Substitutions in an antibody against a Sulfobacillus integrase domain

An arginine sits in a loop just past a helix of the target, where both chains of an antibody Fv met it in the starting model. The target is an AP2-like integrase N-terminal domain-containing protein from Sulfobacillus, possibly just one domain of it. All structures and binding outcomes here were computed, and none has been measured.

Target sequence: MSKRPKDPYAVEPRKLDSGRWKGRVVRYDPDTGKRREMTQTFDTKKDAKNWAEKEAAQYREDPQRTPLAKKR

Starting design: VH: QVQLVQSGAEVKKPGASVKVSCKASGYTFTSHRLNWVRQAPGQGLEWMGEISPEFGVTYYDEKFQGRVTMTRDTSISTAYMELSRLRSDDTAVYYCARLNFGRGRGLDYWGQGTTVTVSS VL: DIQMTQSPSFLSASVGDRVTITCRASQSVYNYLAWYQQKPEKAPKRLIYKASNLQSGVPSRFSGSGSGTEFTLTISSLQPEDFATYYCQQNRWFPLTFGQGTKLEIK

The predicted pose of the binder on its target:
């Protein structure tokens, strides 16, 4: 199986009903290749976008790290 | 010369709250994440959580079940950890520590520690 | 959560000895493992990051190895200043977790 998953990327922020913005990052599980989306909520679209881009860059540099892993 | 300087020792009663500060210097405060780690007397190190100073994004260990709040003030390069509803087993030294760039590299610089004593 | 188990918990050794401390993770952490040294009443200091990379300023007698679930810290010739408690820490999964520590004492 590939030891390097597909590159992570930022998704365009999504505006929530509250008026806040969901920053969105896609990454691929290094063990299974499964697509996973990570999100955080911000007051501005700019912060959501900047967060997502910086998170994607960090995952690109550490593709096998999964810091938000759940129990199980 | 990276430095993390923490606020002074605290003595608290059960049920109170404590807020420990961590002032960073010698690097761009928003460029690295900060972690909080504690150590009870005679015990090992226990990770509490992480904050991204640029965005204020936090991740907490579930053990602290809504009792911990990590914040920062970027204008004075200072991070804070507040622990509420203190119990005697919260007696510990509390450290802030900087996460090395490249998140898998661990905690490269540590504050001097803040002793928090919780006693009736 | 990833459990990190160090062995031994206590080690008594003489100056000049070669010592090895092991760390086992309950699941793979790849090479996302750091080693720290802590002296009494002091903050920990990082010695090794990503399993085998020596922190700048750390003497070359310290080395780290391993990947996945098993890791070692080796001190090739123990010096008086090396008597301390040593911790491993995995950095792959939140919560970040430490081993229970290994206290290295003078014989």
């Amino acid at each position: 199986m590939s030891k390097r998953p597909k590159d992570p990327y930022a998704v365009e922020p999504r505006k929530l009903d509250s008026g806040r913005w969901k920053g969105r990052v896609v990454r691929y599980d290094p063990d299974t290749g499964k697509r996973r989306e990570m999100t955080q909520t911000f007051d501005t679209k700019k912060d959501a976008k900047n967060w997502a881009e910086k998170e994607a860059a960090q995952y690109r540099e550490d593709p096998q790290r999964t810091p938000l892993a759940k129990k199980r | 010369q990276v430095q993390l300087v923490q606020s002074g020792a605290e003595v608290k009663k059960p049920g109170a709250s404590v807020k420990v500060s961590c002032k960073a210097s010698g690097y761009t405060f928003t460029s690295h994440r900060l972690n909080w780690v504690r150590q009870a007397p005679g015990q090992g190190l226990e990770w509490m959580g992480e904050i991204s100073p640029e965005f204020g994004v936090t991740y907490y260990d579930e053990k602290f079940q809504g009792r911990v709040t990590m914040t920062r003030d970027t204008s004075i390069s200072t991070a804070y950890m507040e622990l509420s509803r203190l119990r005697s087993d919260d007696t510990a030294v509390y450290y802030c520590a900087r996460l090395n760039f490249g998140r898998g590299r661990g905690l490269d610089y540590w504050g001097q520690g803040t002793t928090v004593t919780v006693s009736s | 959560d990833i459990q990190m188990t160090q062995s031994p918990s206590f080690l008594s050794a003489s100056v000049g000895d070669r010592v090895t401390i092991t760390c086992r993770a309950s699941q793979s952490v790849y090479n996302y493992l750091a080693w720290y040294q802590q002296k009494p009443e002091k903050a920990p200091k990082r010695l090794i990051y990503k399993a085998s990379n020596l922190q700048s300023g750390v003497p070359s007698r310290f080395s780290g190895s391993g990947s996945g679930t098993e890791f070692t810290l080796t001190i090739s010739s123990l010096q008086p200043e090396d008597f301390a408690t040593y911790y491993c820490q995995q950095n792959r999964w939140f919560p970040l977790t430490f081993g229970q520590g290994t206290k290295l004492e003078i014989k």

That arginine is Arg65. Target residues have no prefix, while the binder's heavy and light chains are marked H: and L:. Numbering runs sequentially along each chain, without an antibody scheme. Each mutant was built on the best design so far.

Carrying L:L96Q, the antibody was predicted to bind more weakly than the starting design. L:Leu96 in CDR-L3 had only grazed Arg65, yet with glutamine the binder could not be placed reliably. So slight a contact does not explain the loss.

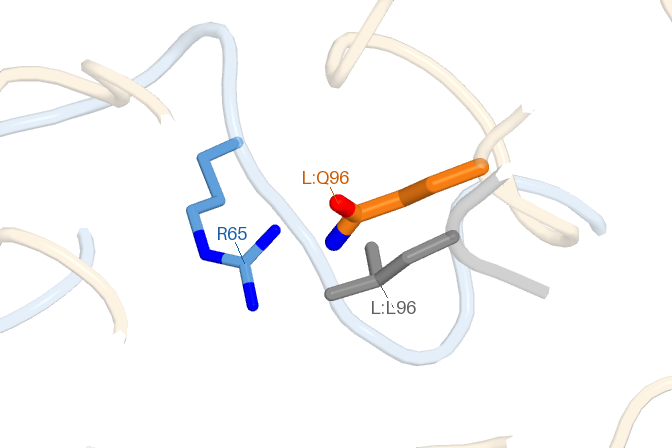
L:L96Q beside Arg65, with the old side chain in gray, the new one in orange and the target in blue. Each close-up shows one of several predicted models, with close polar atoms joined by dashes; the discussion ignores those that don't recur across predictions.

Against the target, the H:F55I form performed worse in the predictions. H:Phe55 in CDR-H2 had rested against Phe42 on a strand and Asn50, Trp51 and Lys54 on the helix. Isoleucine gave no dependable binding position, perhaps because a short, branched side chain cannot cover that patch as a flat ring does.

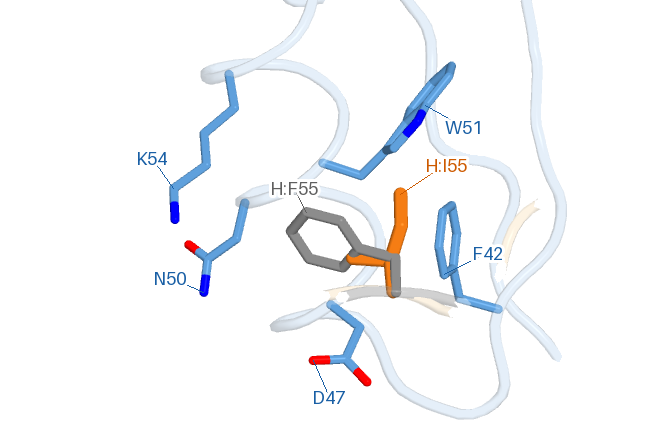
H:F55I laid onto the earlier design's pose, near Phe42, Asn50, Trp51 and Lys54.

Predicted binding after L:W93Y was reduced. L:Trp93 in CDR-L3 had lain against Thr66, and the tyrosine version left the complex uncertain. Tyrosine keeps an aromatic ring but adds a hydroxyl, which may have been unwelcome here.

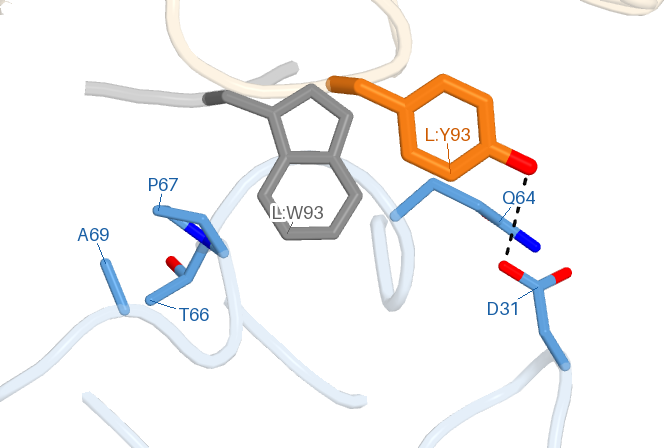
L:W93Y with Thr66, Pro67 and Ala69.

All told, the H:R103D variant was expected to bind more weakly. H:Arg103 in CDR-H3 had formed a salt bridge with Glu55, leaned on Gln58 and Arg65, and hydrogen-bonded through its backbone to Asp62 and Arg65. It also held a positive charge close to Arg65. Aspartate gave no convincing complex, possibly because it traded that repulsion for another with Glu55 and Asp62.

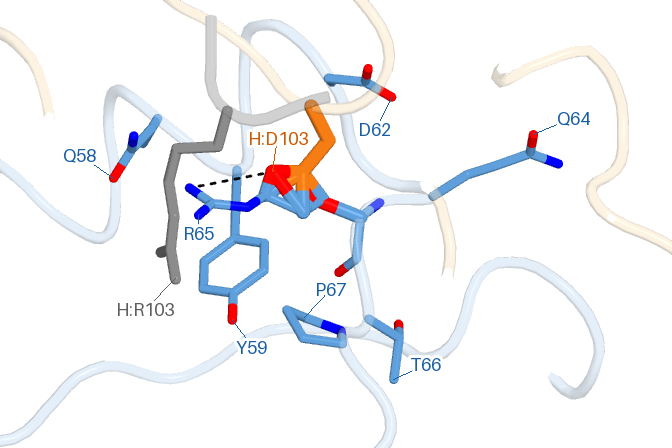
H:R103D among Gln58, Asp62 and Arg65.

H:F55M rendered the binder less potent in the calculations. Methionine is hydrophobic and more flexible than isoleucine, but it also yielded no reliable fit. The two results suggest that the patch around Phe42 and Trp51 prefers an aromatic ring to an aliphatic chain.

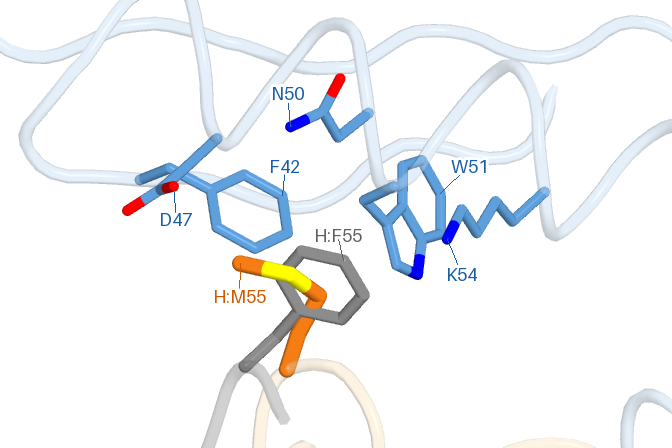
H:F55M facing Phe42, Asn50, Trp51 and Lys54.

Carrying H:R103G, the antibody was predicted to be a stronger binder, and it became the best design so far. Glycine gave up the salt bridge to Glu55 and the side-chain packing but kept a backbone hydrogen bond to Arg65. Nearby, H:Gly102 gained its own backbone bond to Arg65, and H:Phe101 settled against Lys54. Given the aspartate result, the likely benefit was shedding bulk and positive charge without adding a negative one.

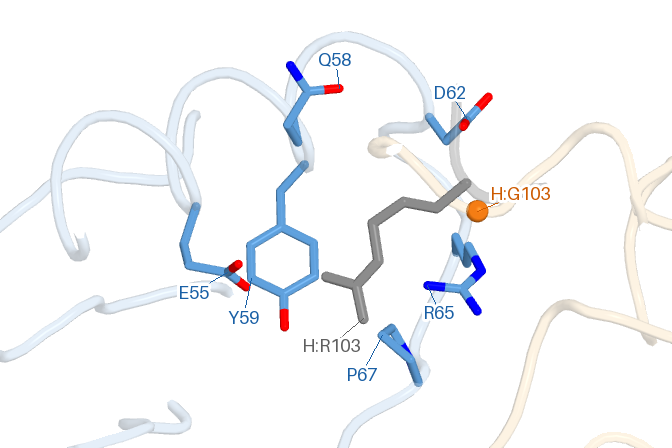
H:R103G with Glu55, Gln58, Asp62 and Arg65.

The L:R92S form was computed to perform worse than this new best. L:Arg92 in CDR-L3 had paired with Asp31, packed against Arg65 and hydrogen-bonded to the backbones of Gln64 and Thr66. Serine, short and neutral, made only a main-chain bond with Arg65. The contact of H:Phe101 with Lys54 also vanished, as did the backbone bond between L:Phe94 and Pro67.

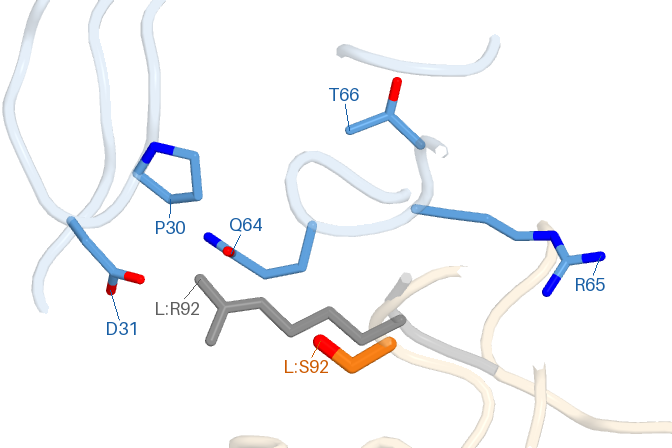
L:R92S near Asp31, Gln64, Arg65 and Thr66.

Modelled binding after H:G104Y was sharply reduced. The backbone of H:Gly104 in CDR-H3 had hydrogen-bonded to Asp62, and with tyrosine no trustworthy arrangement emerged. The loop may need glycine's small size or backbone freedom to lie so close to the target.

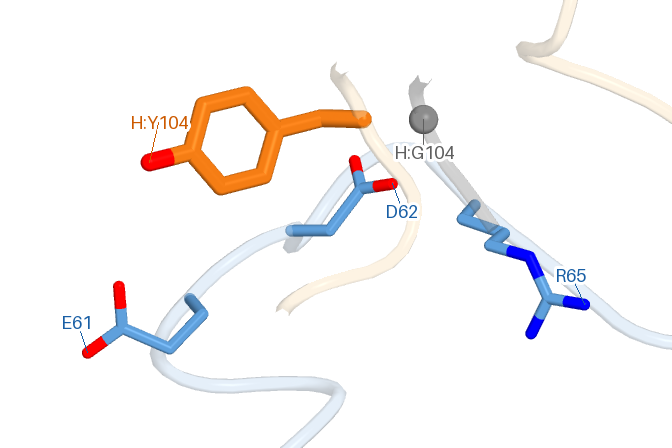
H:G104Y beside Glu61, Asp62 and Arg65.

Overall, the L:R92E variant was predicted to bind far more weakly, with no settled position on the target. Serine had removed the positive partner of Asp31, whereas glutamate put a negative charge in its place. Repulsion would plausibly account for the larger loss.

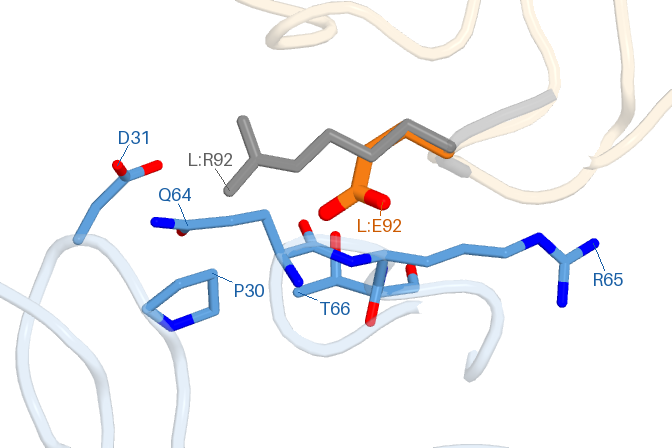
L:R92E laid onto the earlier design's pose, near Asp31, Gln64 and Arg65.

H:E54L + L:Y30S made the binder much less potent in the model. H:Glu54 in CDR-H2 had formed a salt bridge with Lys54, and L:Tyr30 in CDR-L1 had rested on Gln64. Without that charge and that ring the complex was poorly defined, though the loss cannot be assigned to either substitution alone.

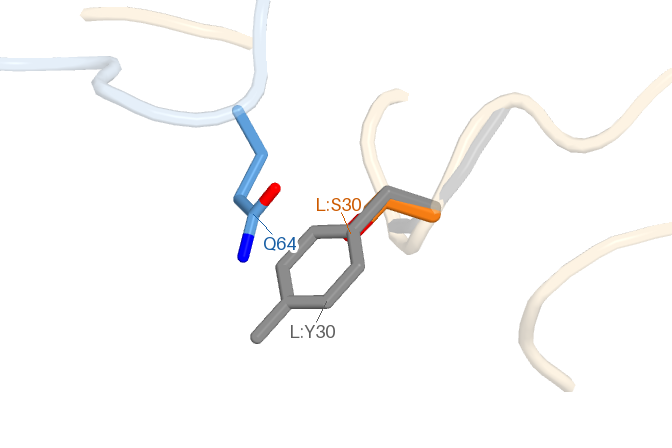
L:Y30S laid onto the earlier design's pose, beside Gln64.

Carrying L:Q27D, the antibody was expected to bind about as well as the best design so far, and the substitution was not kept. L:Gln27 in CDR-L1 had just brushed Lys70, while aspartate packed against it and formed a salt bridge. H:Asn100 gained a hydrogen bond to Glu61, but L:Phe94 lost its backbone bond to Pro67. The changes may have cancelled out.

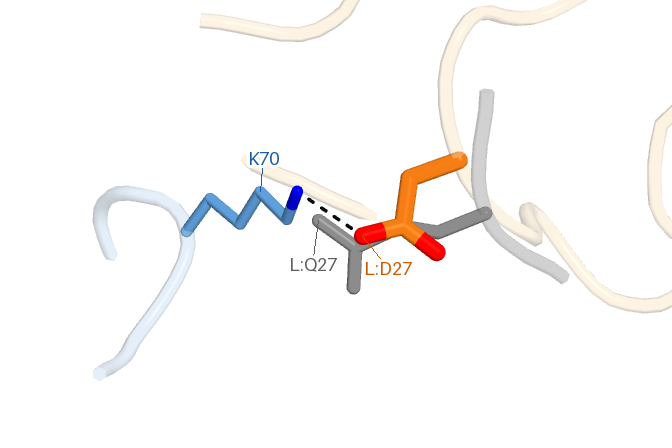
L:Q27D next to Lys70.

Against the target, the H:S52N form performed better in the predictions and was carried forward alongside H:R103G. H:Ser52 in CDR-H2 had made no lasting contact, and the longer asparagine only just reached Glu55. That faint contact leaves the gain largely unexplained.

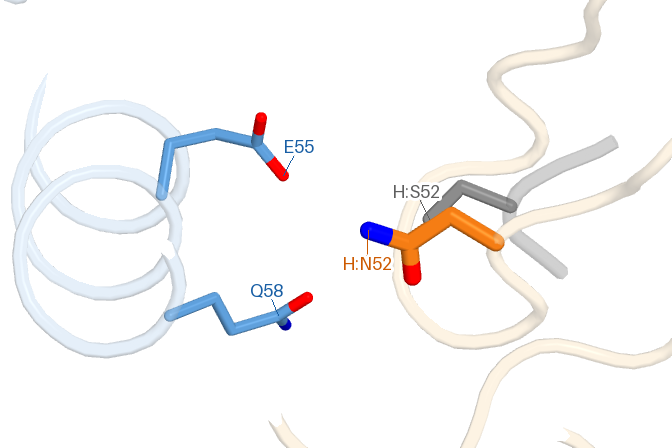
H:S52N near Glu55 and Gln58.

Computed binding after H:R33Q + H:E54Q fell steeply. H:Arg33 in CDR-H1 had made a salt bridge with Glu55 and a hydrogen bond to Gln58, while H:Glu54 had paired with Lys54. The double mutant could not be positioned with confidence. Glutamine can hydrogen-bond but has no charge, so at least one of these ion pairs on the helix probably mattered.

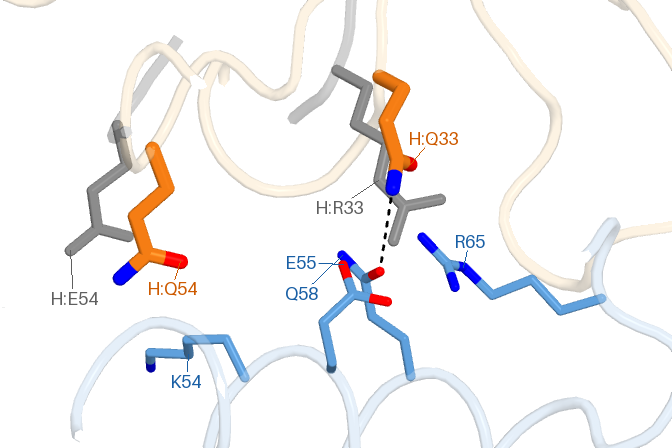
H:R33Q + H:E54Q with Lys54, Glu55 and Gln58.

All told, the H:F101D + H:G104N variant was predicted to bind far more weakly. H:Phe101 in CDR-H3 had covered Ala57, Gln58 and Glu61, whereas aspartate, an unlikely partner for that partly acidic surface, held no stable contact. H:Asn104 hydrogen-bonded to Asp62, as the glycine backbone had. However, L:Lys50 in CDR-L2 lost its salt bridge to Asp62, and L:Arg92 stopped packing against Arg65. Either substitution, or both, could be responsible.

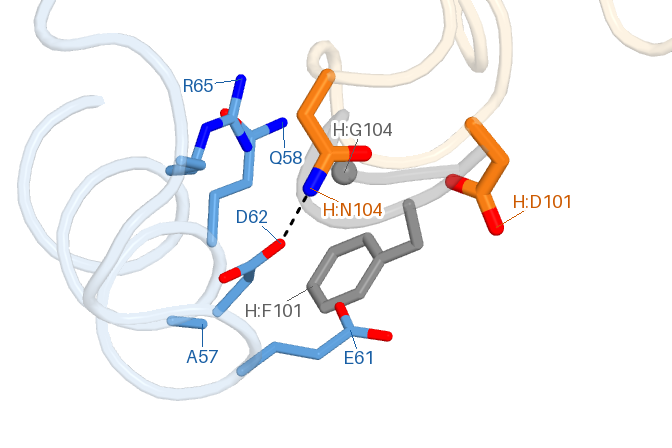
H:F101D + H:G104N along Ala57, Gln58, Glu61 and Asp62.

H:N100S + L:W93F rendered the binder more potent in the calculations, and both were kept. H:Asn100 in CDR-H3 had skimmed Asp62, and serine made no consistent contact. L:Phe93 still lay against Thr66 and also reached Ala69. Meanwhile the backbone bond of H:Gly103 moved from Arg65 to Asp62, and H:Val57 lost touch with Phe42. A ring without tyrosine's hydroxyl may suit L:93, but neither substitution was tried alone.

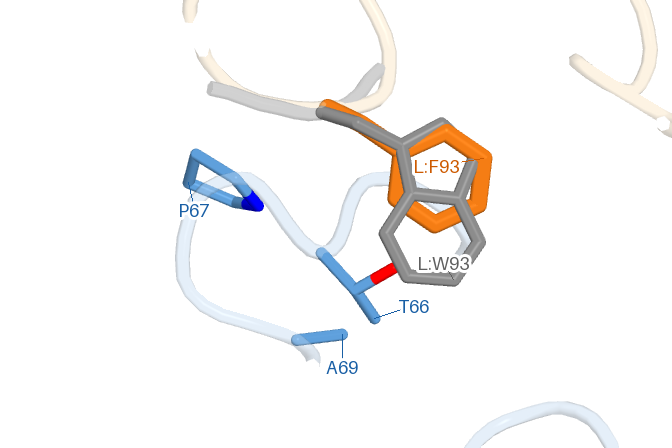
L:W93F with Thr66, Pro67 and Ala69.

Carrying H:R33G + L:Y32F, the antibody was predicted to be a far weaker binder, and its placement was unresolved. Glycine removed the side chain that had paired with Glu55. L:Tyr32 in CDR-L1 had nestled against Asp62, Gln64 and Arg65 and hydrogen-bonded to the backbones of the latter two, which phenylalanine's ring cannot do. The two effects could not be separated.

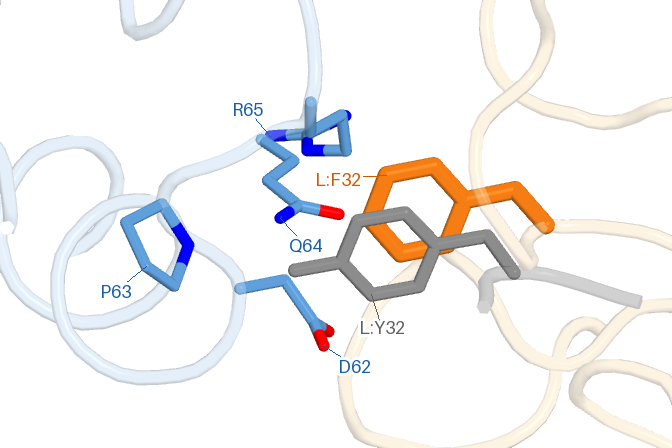
L:Y32F beside Asp62, Gln64 and Arg65.

The H:F101Y form performed on a par with the best design so far in the model and was not kept. Tyrosine stayed against Gln58 and Glu61 but lost Ala57, while H:Gly103 regained its backbone bond to Arg65. This position seemed to tolerate a hydroxyl without profiting from it.

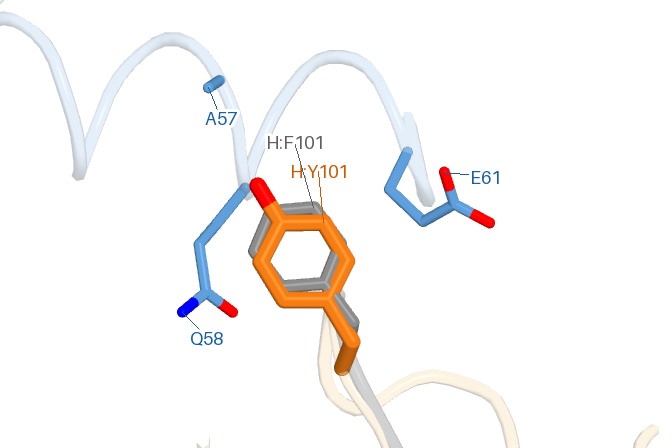
H:F101Y against Ala57, Gln58 and Glu61.

The best design overall carried H:S52N + H:N100S + H:R103G + L:W93F. It was predicted to bind far better than the start, with a confidently modelled interface.

Final design: VH: QVQLVQSGAEVKKPGASVKVSCKASGYTFTSHRLNWVRQAPGQGLEWMGEINPEFGVTYYDEKFQGRVTMTRDTSISTAYMELSRLRSDDTAVYYCARLSFGGGRGLDYWGQGTTVTVSS VL: DIQMTQSPSFLSASVGDRVTITCRASQSVYNYLAWYQQKPEKAPKRLIYKASNLQSGVPSRFSGSGSGTEFTLTISSLQPEDFATYYCQQNRFFPLTFGQGTKLEIK

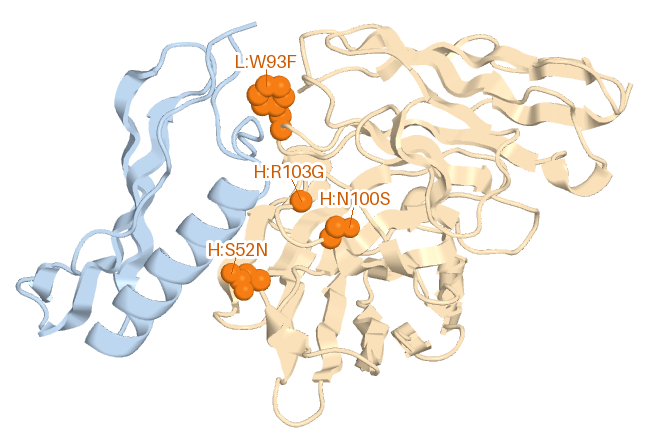
The whole final complex, with the target in pale blue, the binder in pale orange and the side chains that differ from the start as orange spheres.

The predictions favor a binder that follows the target's loop from Asp62 to Ala69 closely. On the heavy chain, that means glycines at H:102 through H:104, whose backbones bond to Gln58, Asp62 and Arg65. On the light chain, it means arginine at L:92 for Asp31. The best model also had L:Lys50 paired with Asp62, L:Tyr32 bonded to the loop's backbone, and L:Phe93 and L:Phe94 against Thr66 through Ala69.

Along the helix, the predictions favor phenylalanine at H:55 and an aromatic ring at H:101, as well as asparagine at H:52 for reasons that remain unclear. They also point to complementary charges at H:Arg33 and H:Glu54, although these were changed only in double mutants. They disfavor a charged side chain at H:103, bulk at H:104, serine or especially glutamate at L:92, aliphatic replacements at H:55, tyrosine at L:93 and glutamine at L:96. A salt bridge alone was a poor guide: adding one to Lys70 left predicted binding about the same, while H:R103G gave one up and improved it.